A binder for this SCP domain-containing protein from Actinomycetes faced a site of mixed chemistry. An exposed strand edge offered backbone hydrogen bonds, while the helices and loops around it set hydrophobic side chains beside serines, histidines and lysines. Covering such a surface means burying its greasy parts without stripping its polar groups of partners.

The target sequence: MTTKVSTQSPPSTDEQIVEEVLAHINAARKAEGLAALQLDDDLSRASALHNKLMINGCGLSHQCSGEGDIGKRFSAQGVRWSSAGENIGFGSSGSSAAAMIKAANGLTDSMLAETPPNDGHRKNLLSKGFTRIGLSIVRDSKGVTWMTQDFVG

The starting design, a 92-residue minibinder: NITIELTEDDFGEDEDESEDEAFRRRMQKIARMLMRLHEEVMRRRREAGEDDEDDLDEAPFFLANIRGGEASYTIFDPRERQAITFRLLRPQ

In silico complex, binder last:
């Protein structure tokens, strides 16, 4: 073994998961004739902070104790926006990146399959008015994978 | 698929709460209910031996969205391809 340093390292597991989940969302948008959403790092930081609160006792809620509504949460991370939306969800998964991607894409597919009048998740995912997305996908110690999708236009 | 609409009347009222505090309280109550339901569902699945990774793909998904100040929550059963949706409506 001559060297310990690779010239190319893979993205972190978290980065791999986000890239695949984003690609899945944008493939669905492309199929509907929509522009791709651009991943926004500041918005993803808002998504991650909210996931942390949900995992640490808040549960599946759009506003946990100690935080503002989605608009205030996005602005607190320096995100400028004219419109805002949020999808959240969870489901149990195995611990590998592939298992977490499958759970997140399953959640996204359930959202995309909605029909009126209960199609709020689908409307967020397929909105022409949103241009940027934040993503966080985290598996908790109980084997539950949580996803926050935050949208701005 | 089943839709259940919840209003402020379904949660009772605290005369001193602001509209924002009441809405947050109702979201928190629904969140607790869904977490307890998830725990019970997963407990029953473990008792039935349905807890390996292939079985987890058939476990229910729990979803929520907020749009235009309205919150909704969905339990989706991928095995039955059925959903139950709760809508939390703001008063006029």
């Amino acid at each position: 073994m001559t060297t310990k340093v690779s010239t190319q390292s893979p993205p972190s597991t978290d980065e791999q998961i986000v890239e695949e989940v984003l690609a899945h969302i944008n493939a669905a948008r492309k199929a509907e004739g929509l522009a791709a959403l651009q991943l926004d790092d500041d918005l993803s930081r808002a998504s991650a902070l909210h996931n942390k609160l949900m995992i640490n006792g808040c549960g599946l809620s759009h506003q946990c104790s100690g935080e503002g509504d989605i608009g205030k949460r996005f602005s607190a991370q320096g995100v400028r926006w004219s419109s805002a939306g949020e999808n959240i969800g969870f489901g149990s998964s195995g611990s590998s990146a592939a298992a977490m991607i499958k759970a997140a894409n399953g959640l996204t597919d359930s959202m995309l399959a909605e029909t009126p009048p209960n199609d709020g998740h689908r409307k967020n995912l397929l909105s022409k008015g949103f241009t940027r997305i934040g993503l966080s996908i985290v598996r908790d110690s109980k084997g539950v994978t949580w996803m926050t999708q935050d949208f701005v236009g | 698929n089943i839709t259940i609409e919840l209003t402020e009347d379904d949660f009772g009222e605290d005369e001193d709460e602001s509209e924002d505090e009441a809405f947050r309280r109702r979201m928190q109550k629904i969140a607790r209910m869904l977490m307890r339901l998830h725990e019970e569902v997963m407990r029953r699945r473990r008792e039935a031996g349905e807890d390996d990774e292939d079985d987890l793909d058939e476990a229910p998904f729990f979803l929520a969205n907020i749009r235009g100040g309205e919150a909704s929550y969905t339990i989706f059963d991928p095995r039955e391809r059925q959903a139950i949706t709760f809508r939390l409506l703001r008063p006029q």

All structures and binding effects described here were computed, and none was measured. Each candidate carried one or two substitutions in the binder and was compared with its parent, the best design up to that point.

## Candidate 1: Met27 to Gln

Met27, in the binder's first helix, only grazed the target's Ser61 and Gln63. With Gln there, the candidate was predicted to bind more tightly and became the parent. Gln27 lightly touched the same pair plus the target's His62, and its amide probably suited this polar loop better than a thioether of similar length.

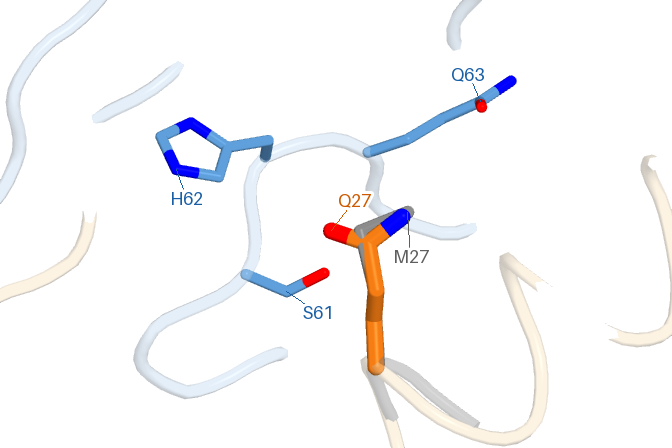
Met27 to Gln, with the old side chain in gray, the new one in orange, and target Ser61, His62 and Gln63 in blue. Only one of the repeated predictions is pictured each time, with dashes for its possible hydrogen bonds; the discussion ignores those that don't recur across predictions.

## Candidate 2: Arg24 to Tyr

Arg24, a turn earlier in that helix, rested against the target's Gln63. Changing it to Tyr made binding less likely by the model, so the parent stayed. Tyr24 kept that contact and hydrogen-bonded to the backbone of target Ser65, which left the decline unexplained.

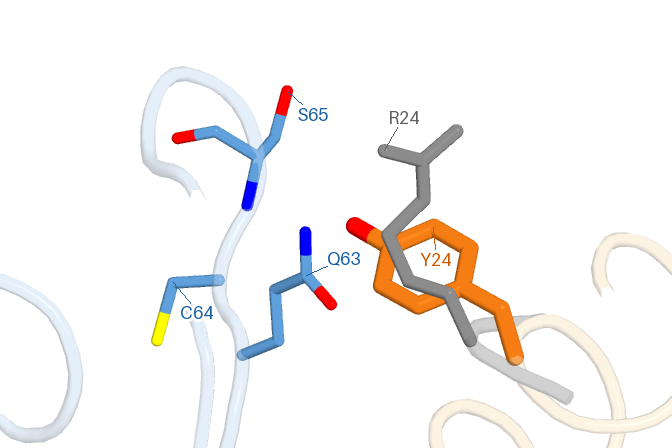
Arg24 to Tyr beside target Gln63, Cys64 and Ser65.

## Candidate 3: Leu56 to Pro

In the binder's second helix, Leu56 lay against target Ser92 and Ser93. The Pro candidate was predicted to bind far more weakly and was dropped. Pro56 merely brushed Ser92, and binder Met35 lost contact with target Gly59. Proline lacks a backbone NH, so it may have distorted the helix as well as removing packing.

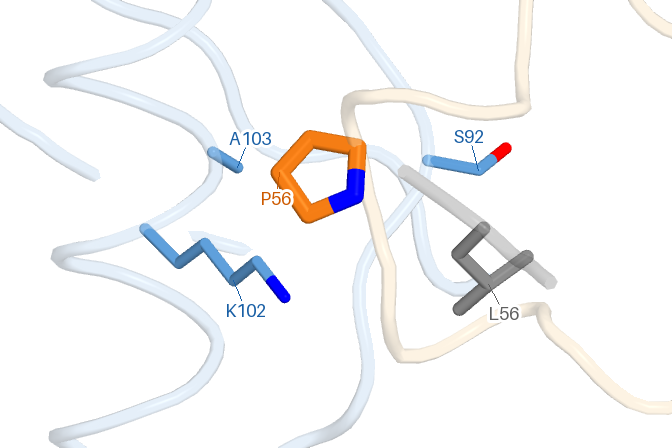
Leu56 to Pro near target Ser92, Lys102 and Ala103, with the parent laid onto the new pose.

## Candidate 4: Tyr73 to Lys

Tyr73, on the binder's third strand, made only glancing contact with target Leu60. Lys left the design much less likely to bind, by the model, and was discarded. It grazed Leu60 too, and binder Leu63 even gained contact with target His121, so the interface offered no explanation. Perhaps the ring had supported the binder's own fold.

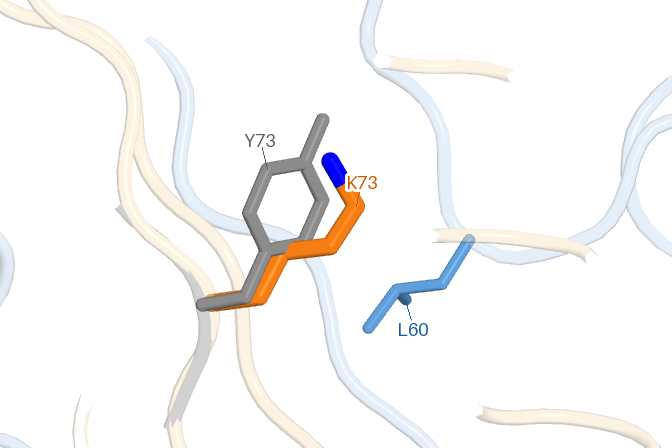
Tyr73 to Lys next to target Leu60.

## Candidate 5: Phe61 to Arg and Ile66 to Arg

Both substitutions fell on the binder's second strand. Phe61 sat against target Gly106 and Leu107, while Ile66 touched target His62 and Ile70 and hydrogen-bonded through its backbone to His62 and Glu86. The pair was predicted to bind far more weakly, and the parent stood. No reliable bound arrangement emerged, leaving the new contacts unknown. Two charges in place of hydrophobic packing were plausibly costly, but neither could be blamed alone.

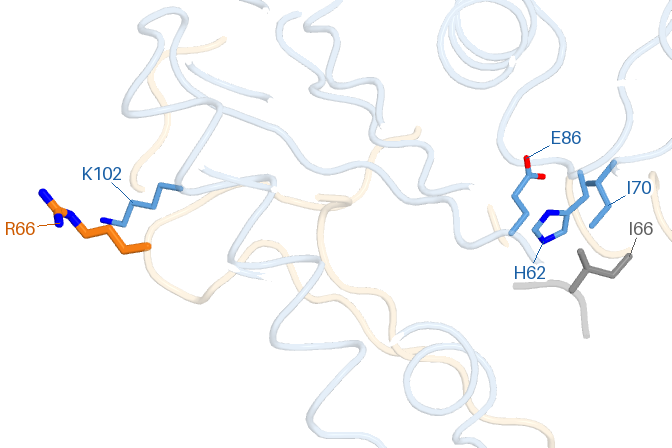
Ile66 to Arg, with the candidate laid onto the parent's pose, among target His62, Ile70, Glu86 and Lys102.

## Candidate 6: Arg24 to Asn

Binder Arg24, still leaning on target Gln63, was next changed to Asn. Predicted binding weakened, and Arg stayed. Asn24 only skimmed target Ser61 and Gln63, suggesting it was too short, although reach could not account for the earlier Tyr result.

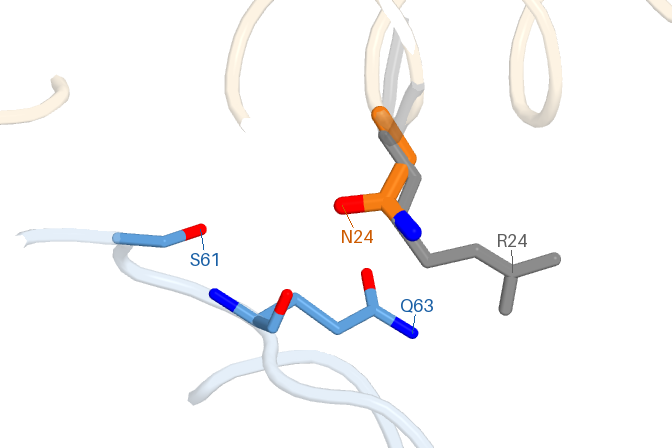
Arg24 to Asn with target Ser61 and Gln63.

## Candidate 7: Gln27 to Asn

Binder Gln27 lightly touched target Ser61, His62 and Gln63, and Asn offered the same amide on a chain one carbon shorter. The model rated this candidate less likely to bind, so Gln was retained. Asn27 had no lasting target contact, binder Arg24 came away from target Gln63, and binder Ala31 from target Gly59. The amide apparently needed the longer reach.

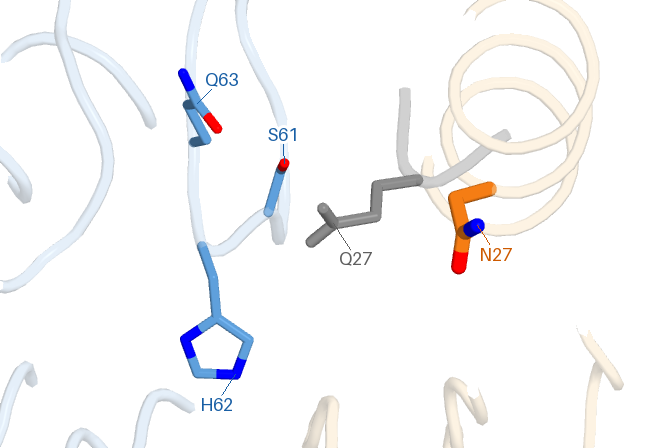
Gln27 to Asn facing target Ser61, His62 and Gln63.

## Candidate 8: Leu63 to Glu

Leu63, midway along the binder's second strand, nestled against target Leu107 and Met111. With Glu, the design was predicted to bind much more weakly and was set aside. Glu63 only grazed target Leu107 and Ser110. Binder Thr3 and Thr85 also lost target Asn118, and binder Arg67 lost target Lys123. A carboxylate is expensive to take out of water, and this hydrophobic patch probably gave nothing back.

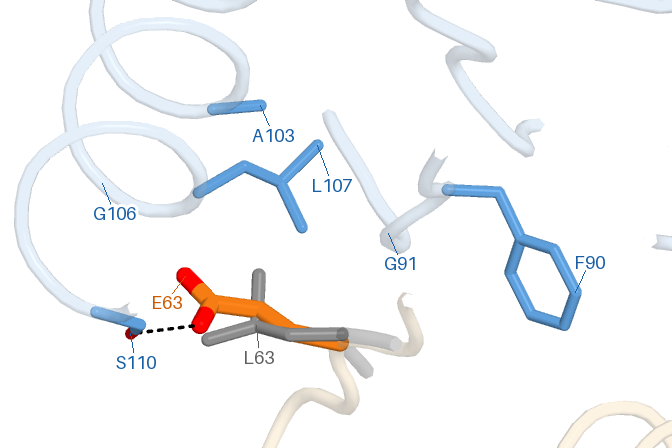
Leu63 to Glu among target Phe90, Gly91, Ala103, Gly106, Leu107 and Ser110, with the parent laid onto the new pose.

## Candidate 9: Phe61 to Gln

Gln replaced binder Phe61, whose ring covered target Gly106 and Leu107. This candidate was more likely to bind, by the model, and took over as parent. Gln61 still lay against Leu107 and added hydrogen bonds to target Ser110 and the Gly106 backbone, probably satisfying groups that a ring could only cover. Binder Ile66 gained contacts with target Glu86 and Asn124, and binder Arg67 with Asn124, though binder Glu39 lost a salt bridge to target Lys142.

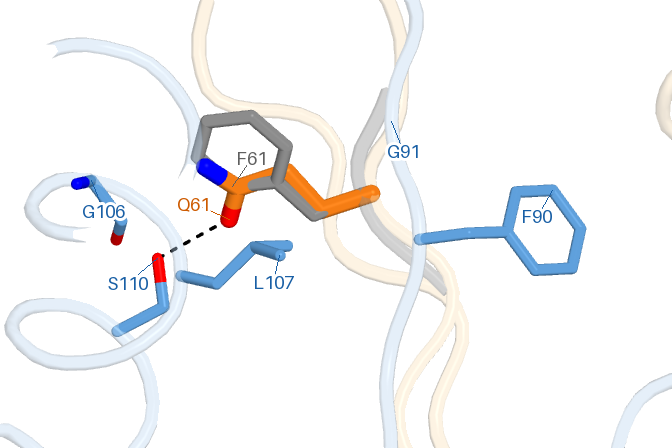
Phe61 to Gln with target Phe90, Gly91, Gly106, Leu107 and Ser110.

## Candidate 10: Met42 to Arg

Met42, in the binder's first helix, just reached target Ser92. Arg left predicted binding about the same and was not kept. It hydrogen-bonded to the backbone of target Lys142, while binder Gln61 lost its bond to target Gly106. The changes may have cancelled, or both mattered little.

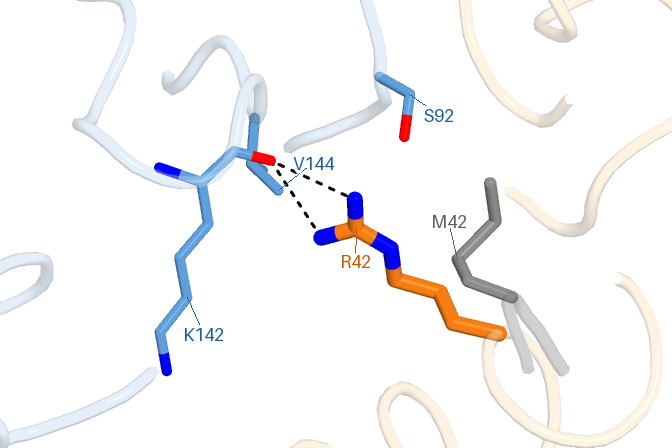
Met42 to Arg near target Ser92, Lys142 and Val144.

## Candidate 11: Glu53 to Asp

Glu53, in the binder's second helix, rested on target Gly94. Shortened to Asp, it gave a design predicted to bind more weakly, and the parent stayed. Asp53 scarcely reached Gly94, so length seemed to matter. Binder Glu39 regained its salt bridge to target Lys142, but binder Met35 and Phe76 lost target Gly59 and Ser110, respectively.

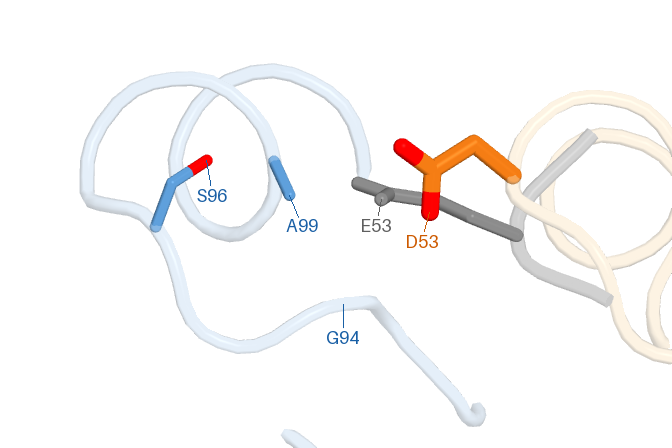
Glu53 to Asp beside target Gly94, Ser96 and Ala99.

## Candidate 12: Phe62 to Trp and Ala64 to Val

Binder Phe62 and Ala64 paired backbone to backbone with target Phe90 and Ile88 and packed against them. Ala64 also contacted target Leu60, His62 and His121. Enlarging both made binding far less likely by the model, and neither was kept. The binder sat differently: Val64 now paired with target Phe90, and Trp62 with target Ser92 while reaching Val144. The added bulk may have pushed the strand out of register, though the separate effects were unknown.

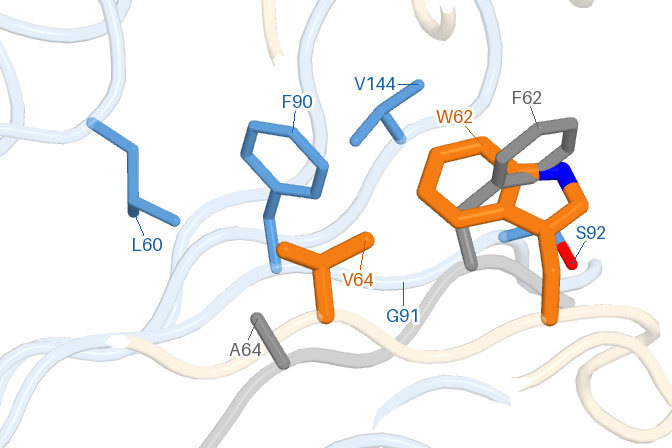
Phe62 to Trp and Ala64 to Val with target Leu60, Phe90, Gly91, Ser92 and Val144, the parent laid onto the new pose.

## Candidate 13: Glu39 to Tyr and Asp57 to Phe

Glu39, in the binder's first helix, grazed target Lys142, and Asp57, in its second, formed a salt bridge with target Lys102. The doubly aromatic candidate was about as likely to bind, by the model, so the parent remained. Tyr39 lay along Lys142, and Phe57 against target Lys102 and Ala103. Binder His38 gained target Val144, while binder Gln61 lost its bond to target Gly106. New packing may have offset the lost polar contacts.

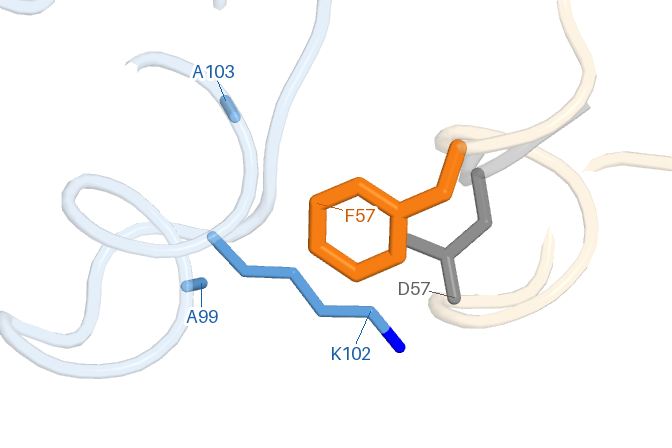
Asp57 to Phe against target Ala99, Lys102 and Ala103.

## Candidate 14: Gln61 to Ala

Binder Gln61 touched target Leu107 and hydrogen-bonded to Gly106 and Ser110. Trimming it to Ala weakened predicted binding greatly, and Gln stayed. The methyl group only brushed target Phe90 and Leu107, so the likely cost was losing packing and hydrogen bonds together.

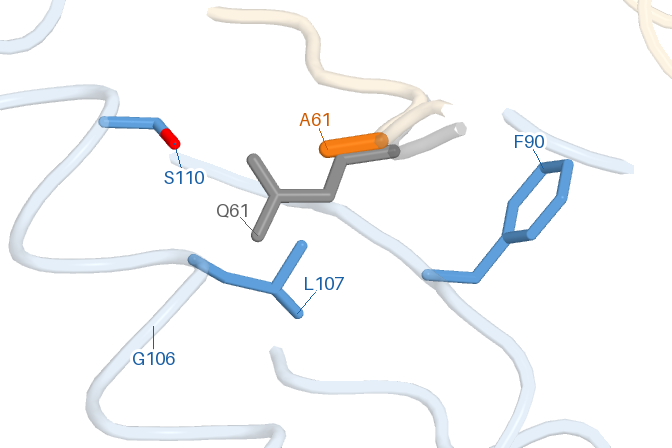
Gln61 to Ala with target Phe90, Gly106, Leu107 and Ser110.

## Candidate 15: Gln61 to Met

The same Gln61, with its packing and hydrogen bonds on the target helix, was exchanged for the similarly sized Met. The candidate was predicted to bind more weakly and was dropped. Met61 covered target Gly106 and Leu107 without hydrogen bonds. Its loss was smaller than alanine's, suggesting that both bulk and the amide contributed.

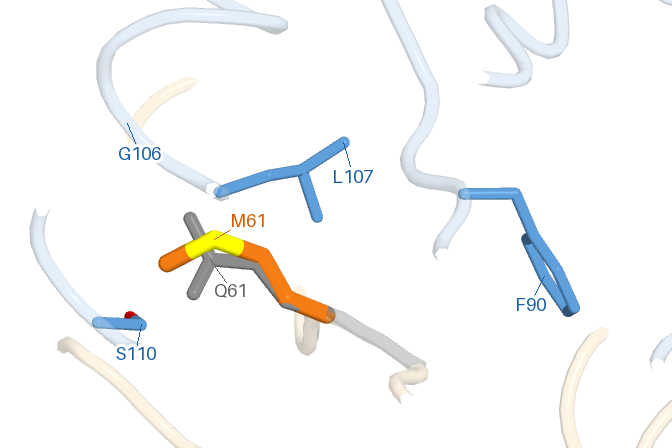
Gln61 to Met with target Phe90, Gly106, Leu107 and Ser110.

## Candidate 16: Arg24 to Tyr and Glu39 to Arg

In this parent, binder Arg24 lay against target Gln63 and hydrogen-bonded to Ser65, while binder Glu39 skimmed target Lys142. The double substitution was predicted to bind more tightly and became the parent. The contacts did not show why. Tyr24 kept only the Gln63 packing, Arg39 found no steady partner, and binder Ala31 and Asp57 lost packing on the target. Tyr24 alone had fared worse in an earlier parent and Arg39 was never tried alone, so neither could take the credit.

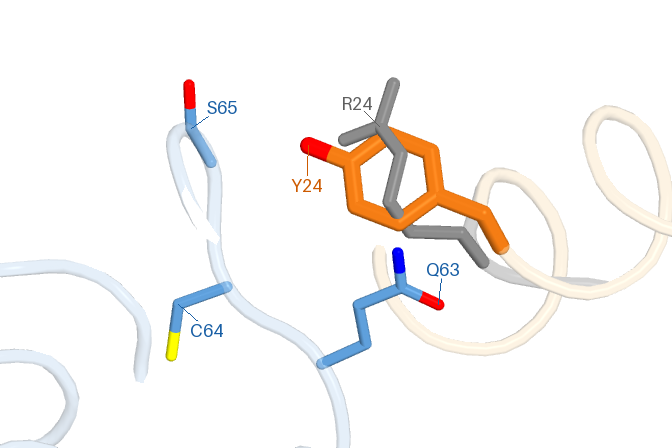
Arg24 to Tyr alongside target Gln63, Cys64 and Ser65.

## Candidate 17: His38 to Phe and Ala59 to His

His38, in the binder's first helix, sat against target Phe90, whereas Ala59, in a binder loop, had no regular target contact. Predicted binding hardly moved with both substituted, and the parent was retained. Phe38 touched target Phe90 and Val144, and His59 packed against and hydrogen-bonded to target Ser92. These additions may only have repaid the cost of displacing water.

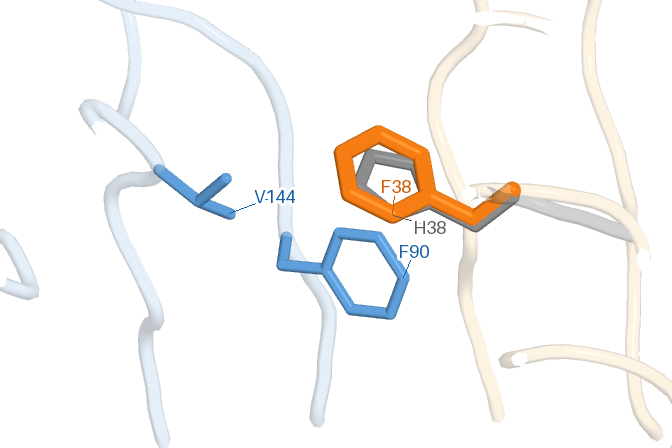
His38 to Phe near target Phe90 and Val144.

## The resulting design

Candidate 16 was the best overall and was far more likely to bind than the start, by the model. It carried Arg24 to Tyr, Met27 to Gln, Glu39 to Arg and Phe61 to Gln. In its confidently predicted interface, binder Gln27 hydrogen-bonded to the backbone of target His62, and binder Gln61 to target Ser110.

Its sequence: NITIELTEDDFGEDEDESEDEAFYRRQQKIARMLMRLHREVMRRRREAGEDDEDDLDEAPQFLANIRGGEASYTIFDPRERQAITFRLLRPQ

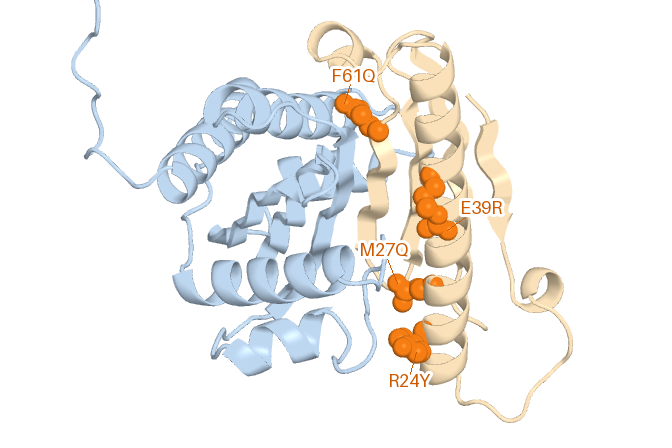
The whole final complex, with the target in pale blue, the binder in pale orange and the substituted side chains as orange spheres.

## What this target wanted

The predictions favored a binder built around its second strand, with Phe62, Ala64 and Ile66 pairing with the backbone of target Phe90, Ile88 and Glu86, and binder Asn65 and Arg67 engaging target His121 and Asn124. Binder position 63 suited a hydrophobic side chain against target Leu107 and Met111. Position 61 did best with Gln, which could both pack and hydrogen-bond.

Around that strand, the favored design held binder Met35 and His38 over target Phe90. Long polar side chains beat their shorter relatives at binder positions 27 and 53, and Leu56 and Tyr73 were worth keeping. Substitutions involving positions 38, 42, 57 and 59 added contacts without a predicted gain.

The predictions disfavored a carboxylate at binder position 63, proline at 56, lysine at 73, alanine at 61, arginines at both 61 and 66, and extra bulk at 62 and 64 together.